# Substitutions in a minibinder against sortase

The target is a sortase from Eubacteriales.

Target sequence: MTSYKGKNDYLSIPSIGLALPVMQQWSYPGLKIAPGRYSGSLYTDDLVIAGHNYARHFSPLTQLTVGTEVLFVDMNDNTWHYAVSDTEVLQPTQIEEMAVKTPENNWDLTLFTCTTTGQARYALRCVRTDE

Starting binder sequence: QETFEFYVSESELKHIEFWLEMIREGAAEFDAEEEVLSDGTYVLRLFSEEDGLEIRLKGSESVQETLKSMFETAKAEAEAAQ

All structures and outcomes described here are computed predictions, not experimental measurements.

## T3V/I16F/F18S

The variant under evaluation is T3V/I16F/F18S, predicted to bind more tightly than the starting design, which cannot be placed reliably on the target. Binder Val3, in the first strand, rests against target Met1 and forms a backbone hydrogen bond with Thr2. In the first helix, Phe16 meets target Asn8 and Pro21, while Ser18 has no lasting contact. No single substitution can be credited. This variant becomes the working design.

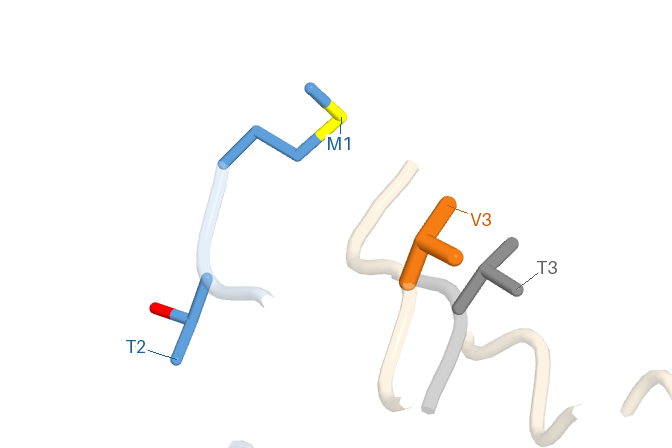
T3V beside target Met1 and Thr2, with the old side chain gray, the new one orange and target residues blue. Only one of the repeated predictions is pictured each time, with dashes for its possible hydrogen bonds; the description keeps to bonds found in a majority of the models.

## G26Y

Variant G26Y is predicted to be affinity-enhancing. Glycine offers no steady contact from the first helix, whereas tyrosine reaches target Lys32. The added surface may outweigh two losses: binder Asp51's salt bridge to that lysine and binder Phe16's contact with target Asn8. G26Y is carried forward.

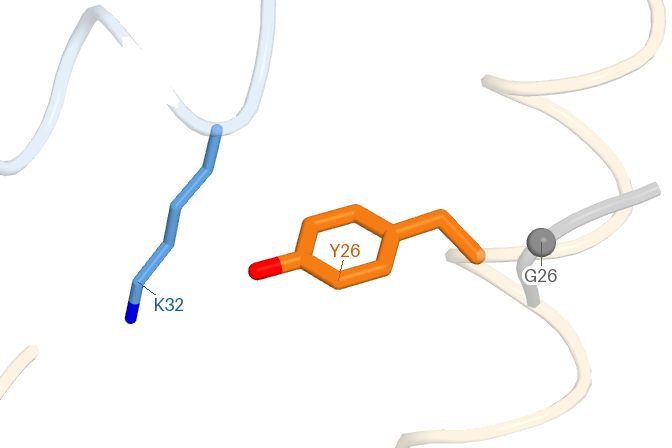
G26Y beside target Lys32.

## E5R/E12Y/F16Y

If E5R/E12Y/F16Y is applied, binding is expected to go down. The binder no longer docks convincingly. In the working design, Phe16 lies against target Tyr10, Ala19, Leu20 and Pro21, a largely nonpolar patch that may not suit an added hydroxyl. Replacing the two glutamates could also contribute.

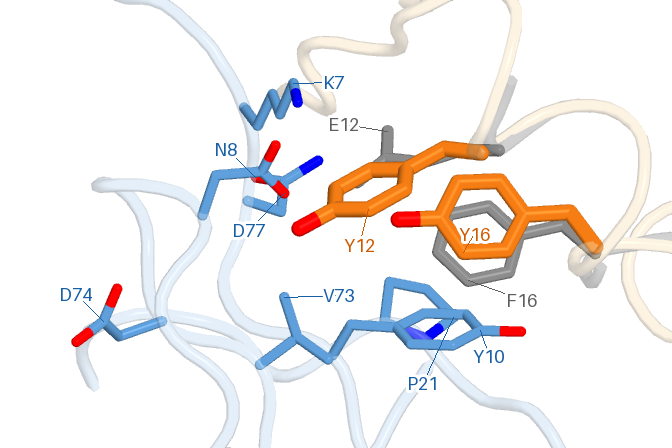
E12Y and F16Y near target Asn8, Tyr10 and Pro21.

## E12M/S18L/W19A

The model suggests that E12M/S18L/W19A leaves affinity far lower than before. No dependable binding position emerges. Binder Trp19 normally covers target Leu20 and Pro21 and hydrogen-bonds to the Ile33 backbone. Alanine lacks both the ring and its donor, a plausible cause that this variant does not isolate.

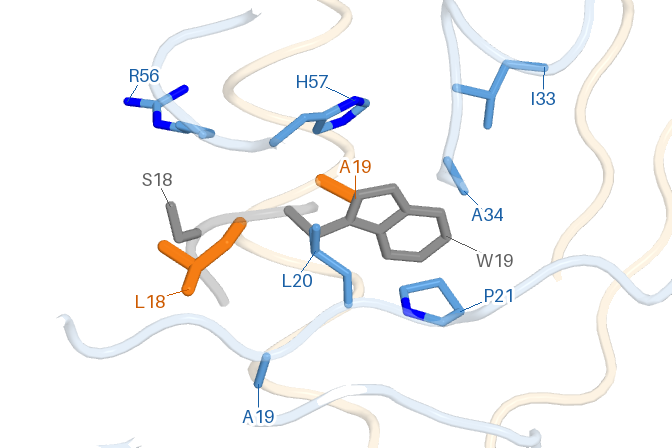
W19A and S18L laid onto the earlier pose, near target Leu20, Pro21, Ile33 and Arg56.

## E2R/F4V/S9N

With E2R/F4V/S9N, the predicted result is a much looser binder than the working design. Its placement becomes uncertain. Binder Phe4 spans target Met23, Pro29, Gly30 and Ile33, and valine is probably too small to do so. The charge reversal at binder position 2, beside target Pro29, may also matter.

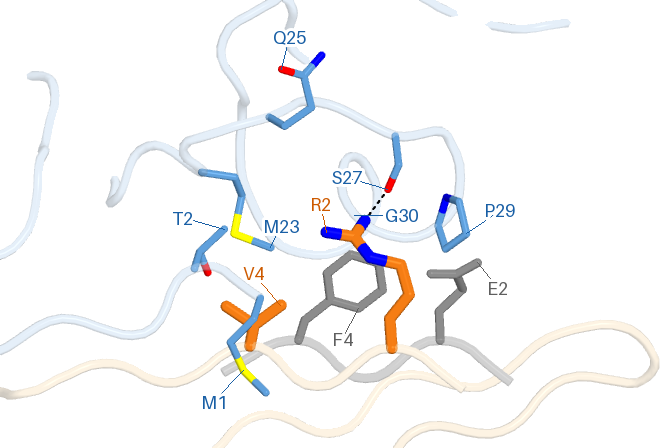
F4V and E2R near target Met23, Pro29 and Gly30.

## H15R/F30Y/Q64L

Variant H15R/F30Y/Q64L is modelled as strongly affinity-enhancing. Binder His15 only grazes target Tyr10 and Ala19, while the longer arginine lies against Tyr10 and hydrogen-bonds to it. Binder Tyr26 gains a hydrogen bond to the target Lys32 backbone, although binder Ile23 loosens from target Ile33. Positions 30 and 64 make no steady target contact but could act through the fold. All three substitutions join the working design.

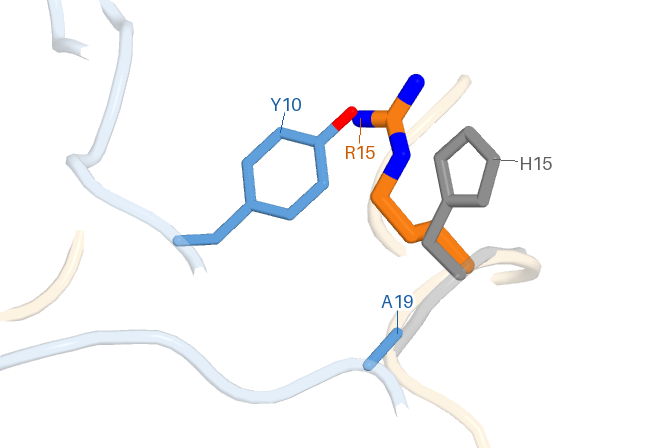
H15R beside target Tyr10 and Ala19.

## F16V

If F16V is applied, predicted binding falls sharply. Valine keeps contact with target Tyr10 but not with Ala19, Leu20 or Pro21. Hydrogen bonds from binder Glu12 to target Asn8 and from binder Arg15 to target Tyr10 also disappear. The phenyl ring appears both to fill the patch and to keep its neighbors in position.

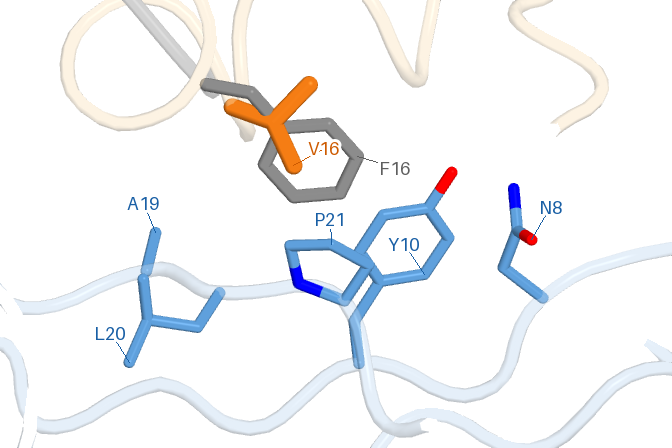
F16V with target Tyr10, Ala19, Leu20 and Pro21.

## I55V

The model suggests that I55V lowers affinity. Both side chains reach target Ile33 from the binder's fourth strand, so the contacts do not explain the drop. Valine, one carbon smaller, may fill the space less completely.

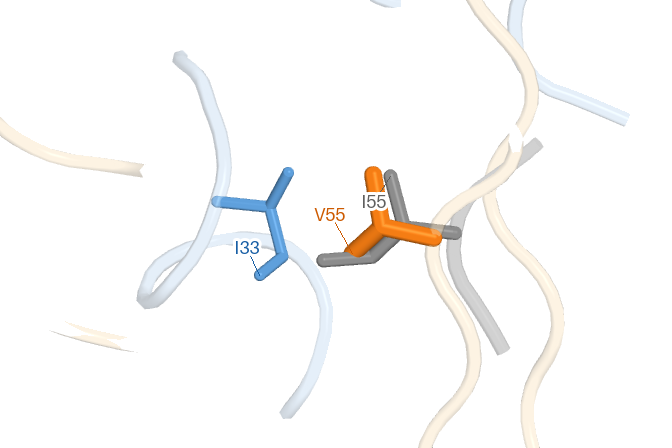
I55V beside target Ile33.

## S18F/L53V

Evaluating S18F/L53V gives a binder predicted to be far looser than the working design. Position 18 trades a faint contact with target Arg56 for one with Ala19, and position 53 trades target Pro29 for Ile33. Such marginal contacts do not account for so large a loss.

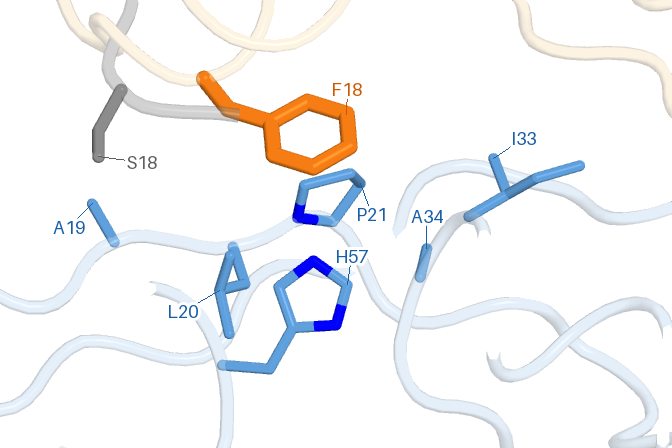
S18F near target Ala19, Leu20 and His57, with the old binder laid onto the new pose.

## E5R/Y7M/I23V

Variant E5R/Y7M/I23V is computed to be strongly affinity-lowering. Binder Met7 preserves tyrosine's contact with target Gly6 and its backbone hydrogen bond to Asn8, and Val23 still only brushes target Ile33. However, binder position 5 loses target Thr2, and binder Glu2 loses target Pro29, suggesting a less securely seated first strand.

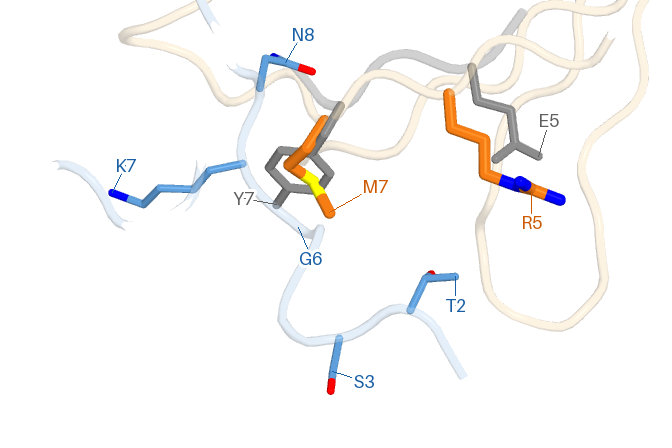
Y7M and E5R near target Thr2, Gly6 and Asn8.

## F16L/S18L/Y26R

If the binder takes F16L/S18L/Y26R, binding is predicted to weaken. Leu16 reaches the same target residues as phenylalanine, but Arg26 loses the hydrogen bond to target Lys32 and brings a like charge near it. Binder Met22 also leaves target Tyr54. A new salt bridge from binder Arg15 to target Asp77 apparently does not compensate.

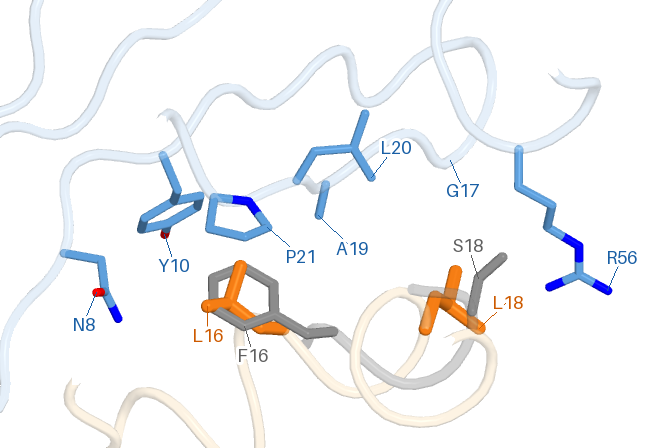
F16L and S18L near target Tyr10, Gly17, Pro21 and Arg56.

## I55M

According to the model, I55M leaves affinity lower than before. Methionine retains target Ile33, and binder Phe47 gains contact with target Lys32, so lost contacts are no explanation. A flexible, unbranched chain may suit this strand less well than isoleucine.

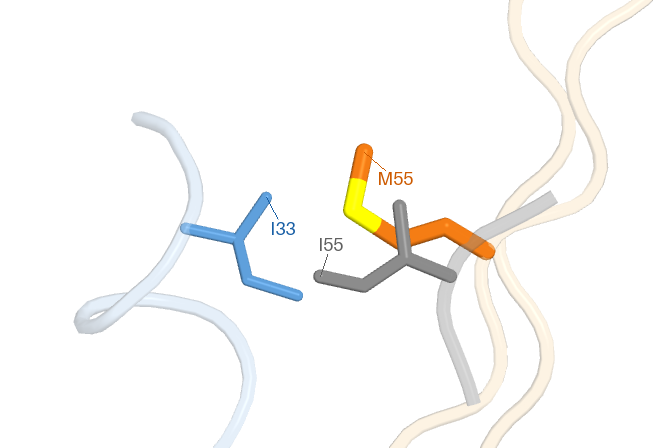
I55M beside target Ile33.

## Y7E/R15T/F16M

For Y7E/R15T/F16M, the prediction is a looser binder than the working design. Glu7 keeps the backbone hydrogen bond to target Asn8 but loses Gly6. The short Thr15 no longer bonds to target Tyr10, and Met16 covers only target Ala19 and Pro21. Binder Glu12 and Tyr26 lose their hydrogen bonds too, so the cost may be shared.

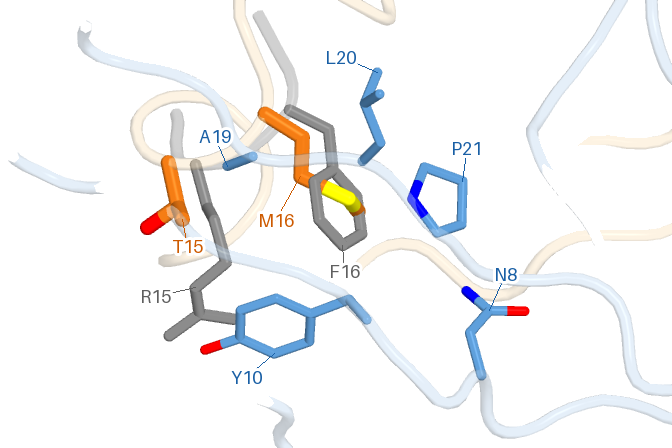
F16M and R15T with target Tyr10, Ala19 and Pro21.

## R15K/Y26N

Variant R15K/Y26N is predicted to be strongly affinity-lowering. Lys15 keeps the positive charge and the packing against target Tyr10, but not the hydrogen bond. The shorter Asn26 loses the bond to the target Lys32 backbone, and binder Phe6 leaves target Ile33 and Ala34. These losses seem to outweigh the restored salt bridge between binder Asp51 and target Lys32.

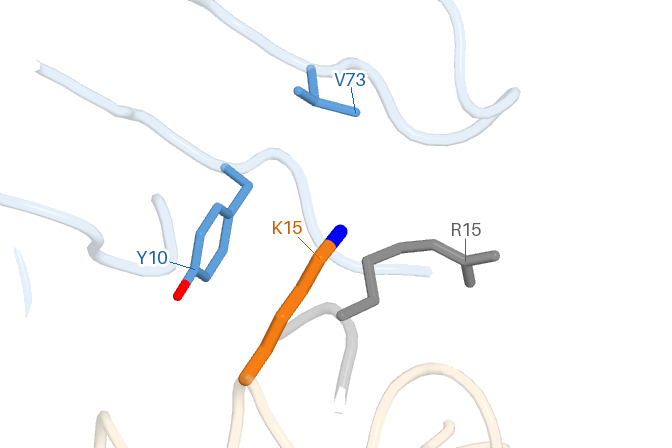
R15K near target Tyr10 and Val73, with the old binder laid onto the new pose.

## W19Q/I55V

If W19Q/I55V is applied, binding is expected to decline. Gln19 touches target Pro21 and Ile33 but gives up Leu20 and the hydrogen bond to the Ile33 backbone. Binder Val55 now scarcely reaches Ile33. Since I55V is unfavorable alone, the share due to W19Q is unclear.

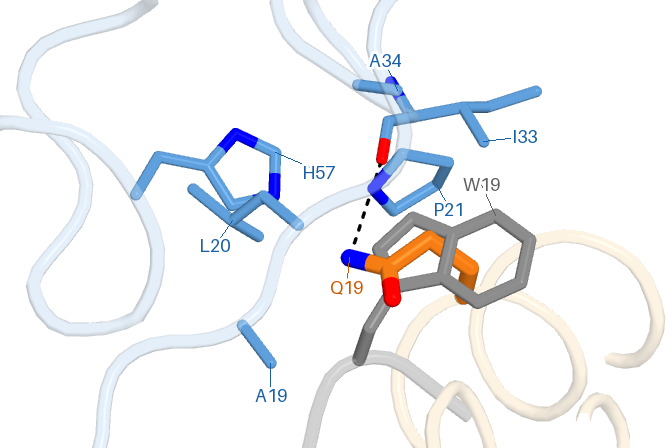
W19Q with target Leu20, Pro21 and Ile33.

## S18P/Y26L/Y30Q

The model puts affinity far lower with S18P/Y26L/Y30Q. Leu26 has no hydroxyl to bond with the target Lys32 backbone, and Pro18 may distort the first helix. Binder Phe6 also loses target Met23, Ile33 and Ala34, suggesting a wider shift. Gln30 makes no stable target contact.

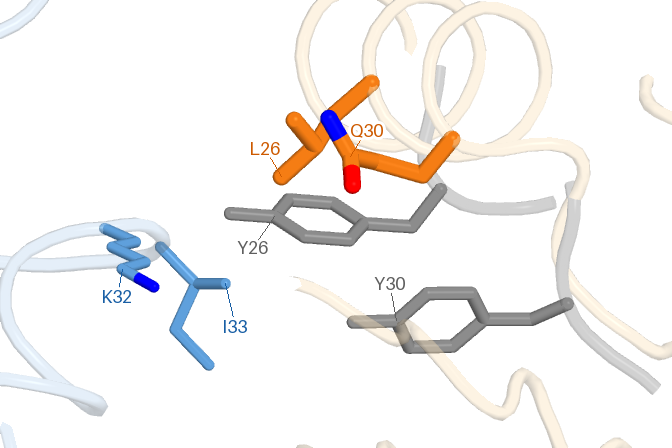
Y26L and Y30Q, with target Lys32 and Ile33.

## E2D/E12Q/I23K

The binder carrying E2D/E12Q/I23K is predicted to hold the target much more loosely. It cannot be positioned with confidence. In the working design, Glu2 rests on target Pro29, Glu12 hydrogen-bonds to target Asn8, and Ile23 skims target Ile33. Placing a charged lysine near that nonpolar residue may be costly, though the three effects cannot be separated.

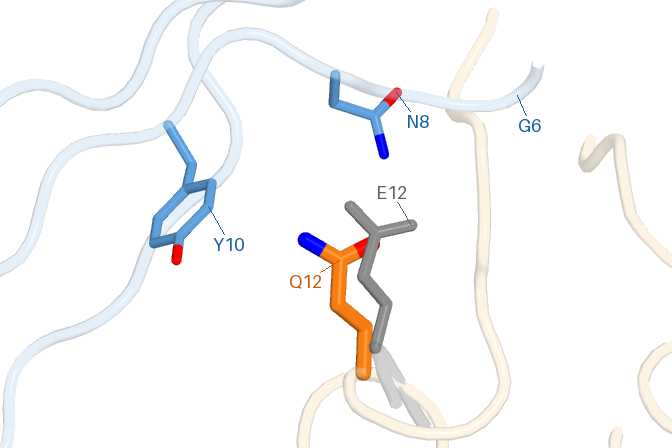
E12Q laid onto the earlier pose, near target Gly6, Asn8 and Tyr10.

## I55L

Variant I55L is modelled as affinity-lowering. Leucine still meets target Ile33, and binder Leu53 settles against target Pro29, leaving the loss unexplained by contacts. Together with valine and methionine, this suggests that position 55 benefits from both the size and the branching of isoleucine.

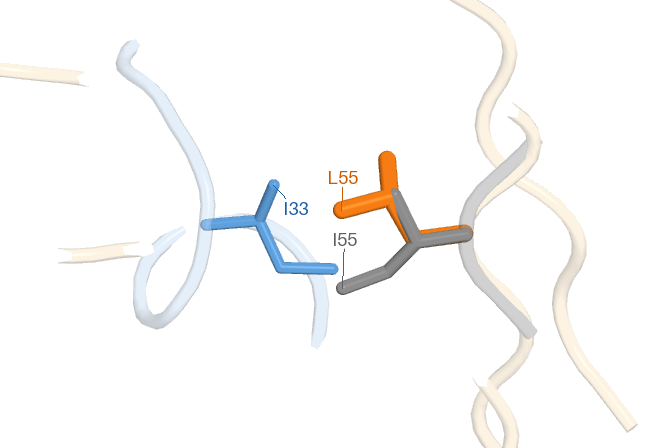
I55L beside target Ile33.

## V36T/T73E

If V36T/T73E is applied, binding is predicted to go up. Neither position 36, in the binder's second strand, nor position 73, in its second helix, steadily touches the target before or after. The contacts do not explain the gain, though greater polarity might suit the binder's surface. Both substitutions are kept.

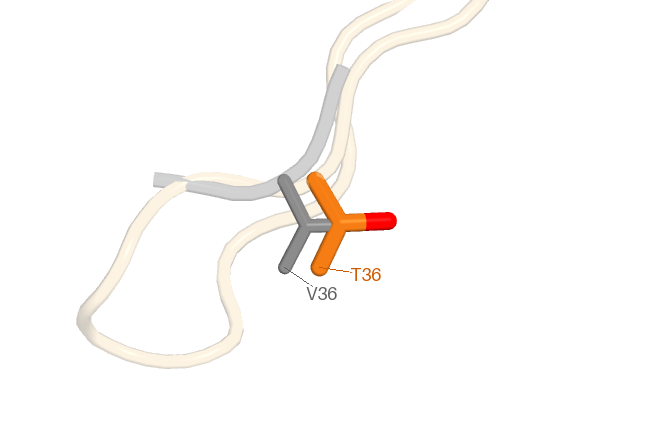
V36T, with no target residue close enough to be drawn.

## The resulting design

The best design overall carries T3V/H15R/I16F/F18S/G26Y/F30Y/V36T/Q64L/T73E. It is predicted to bind far better than the starting design, through a confidently modelled interface.

Final binder sequence: QEVFEFYVSESELKRFESWLEMIREYAAEYDAEEETLSDGTYVLRLFSEEDGLEIRLKGSESVLETLKSMFEEAKAEAEAAQ

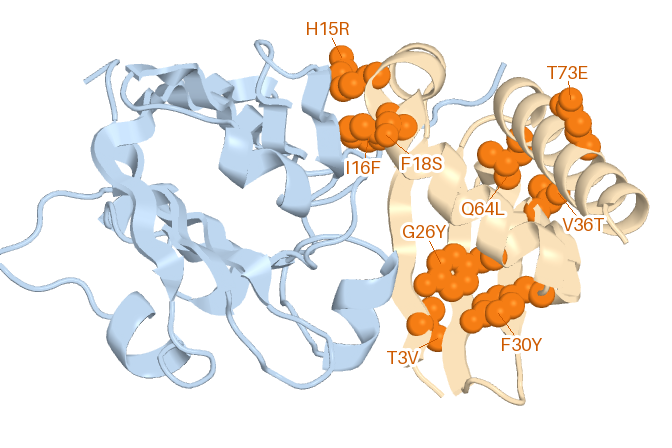
The final complex, with the target pale blue, the binder pale orange and side chains that differ from the start as orange spheres.

## What this target wants from a binder

The predictions favor large aromatic side chains over the target's nonpolar surface. From the binder's first helix, Phe16 covers target Tyr10 and Ala19 through Pro21, while Trp19 combines packing with a hydrogen bond to the target Ile33 backbone. From the first strand, Phe4 and Phe6 flank target Met23, and Tyr7 lies along the target loop around Gly6. Against target Ile33, binder position 55 does best as isoleucine.

Around this core, the favored side chains supply hydrogen bonds: Glu12 to target Asn8, Arg15 to target Tyr10, Ser18 to target Arg56 and Tyr26 to the target Lys32 backbone. Binder Met22 adds packing against target Tyr54, Arg56 and His57. Only Phe16, Tyr26 and Ile55 are supported by single substitutions.

The predictions argue against shrinking the aromatic residues, placing bulk or proline at position 18, and assuming that a conservative substitution is harmless because it touches the same target residue.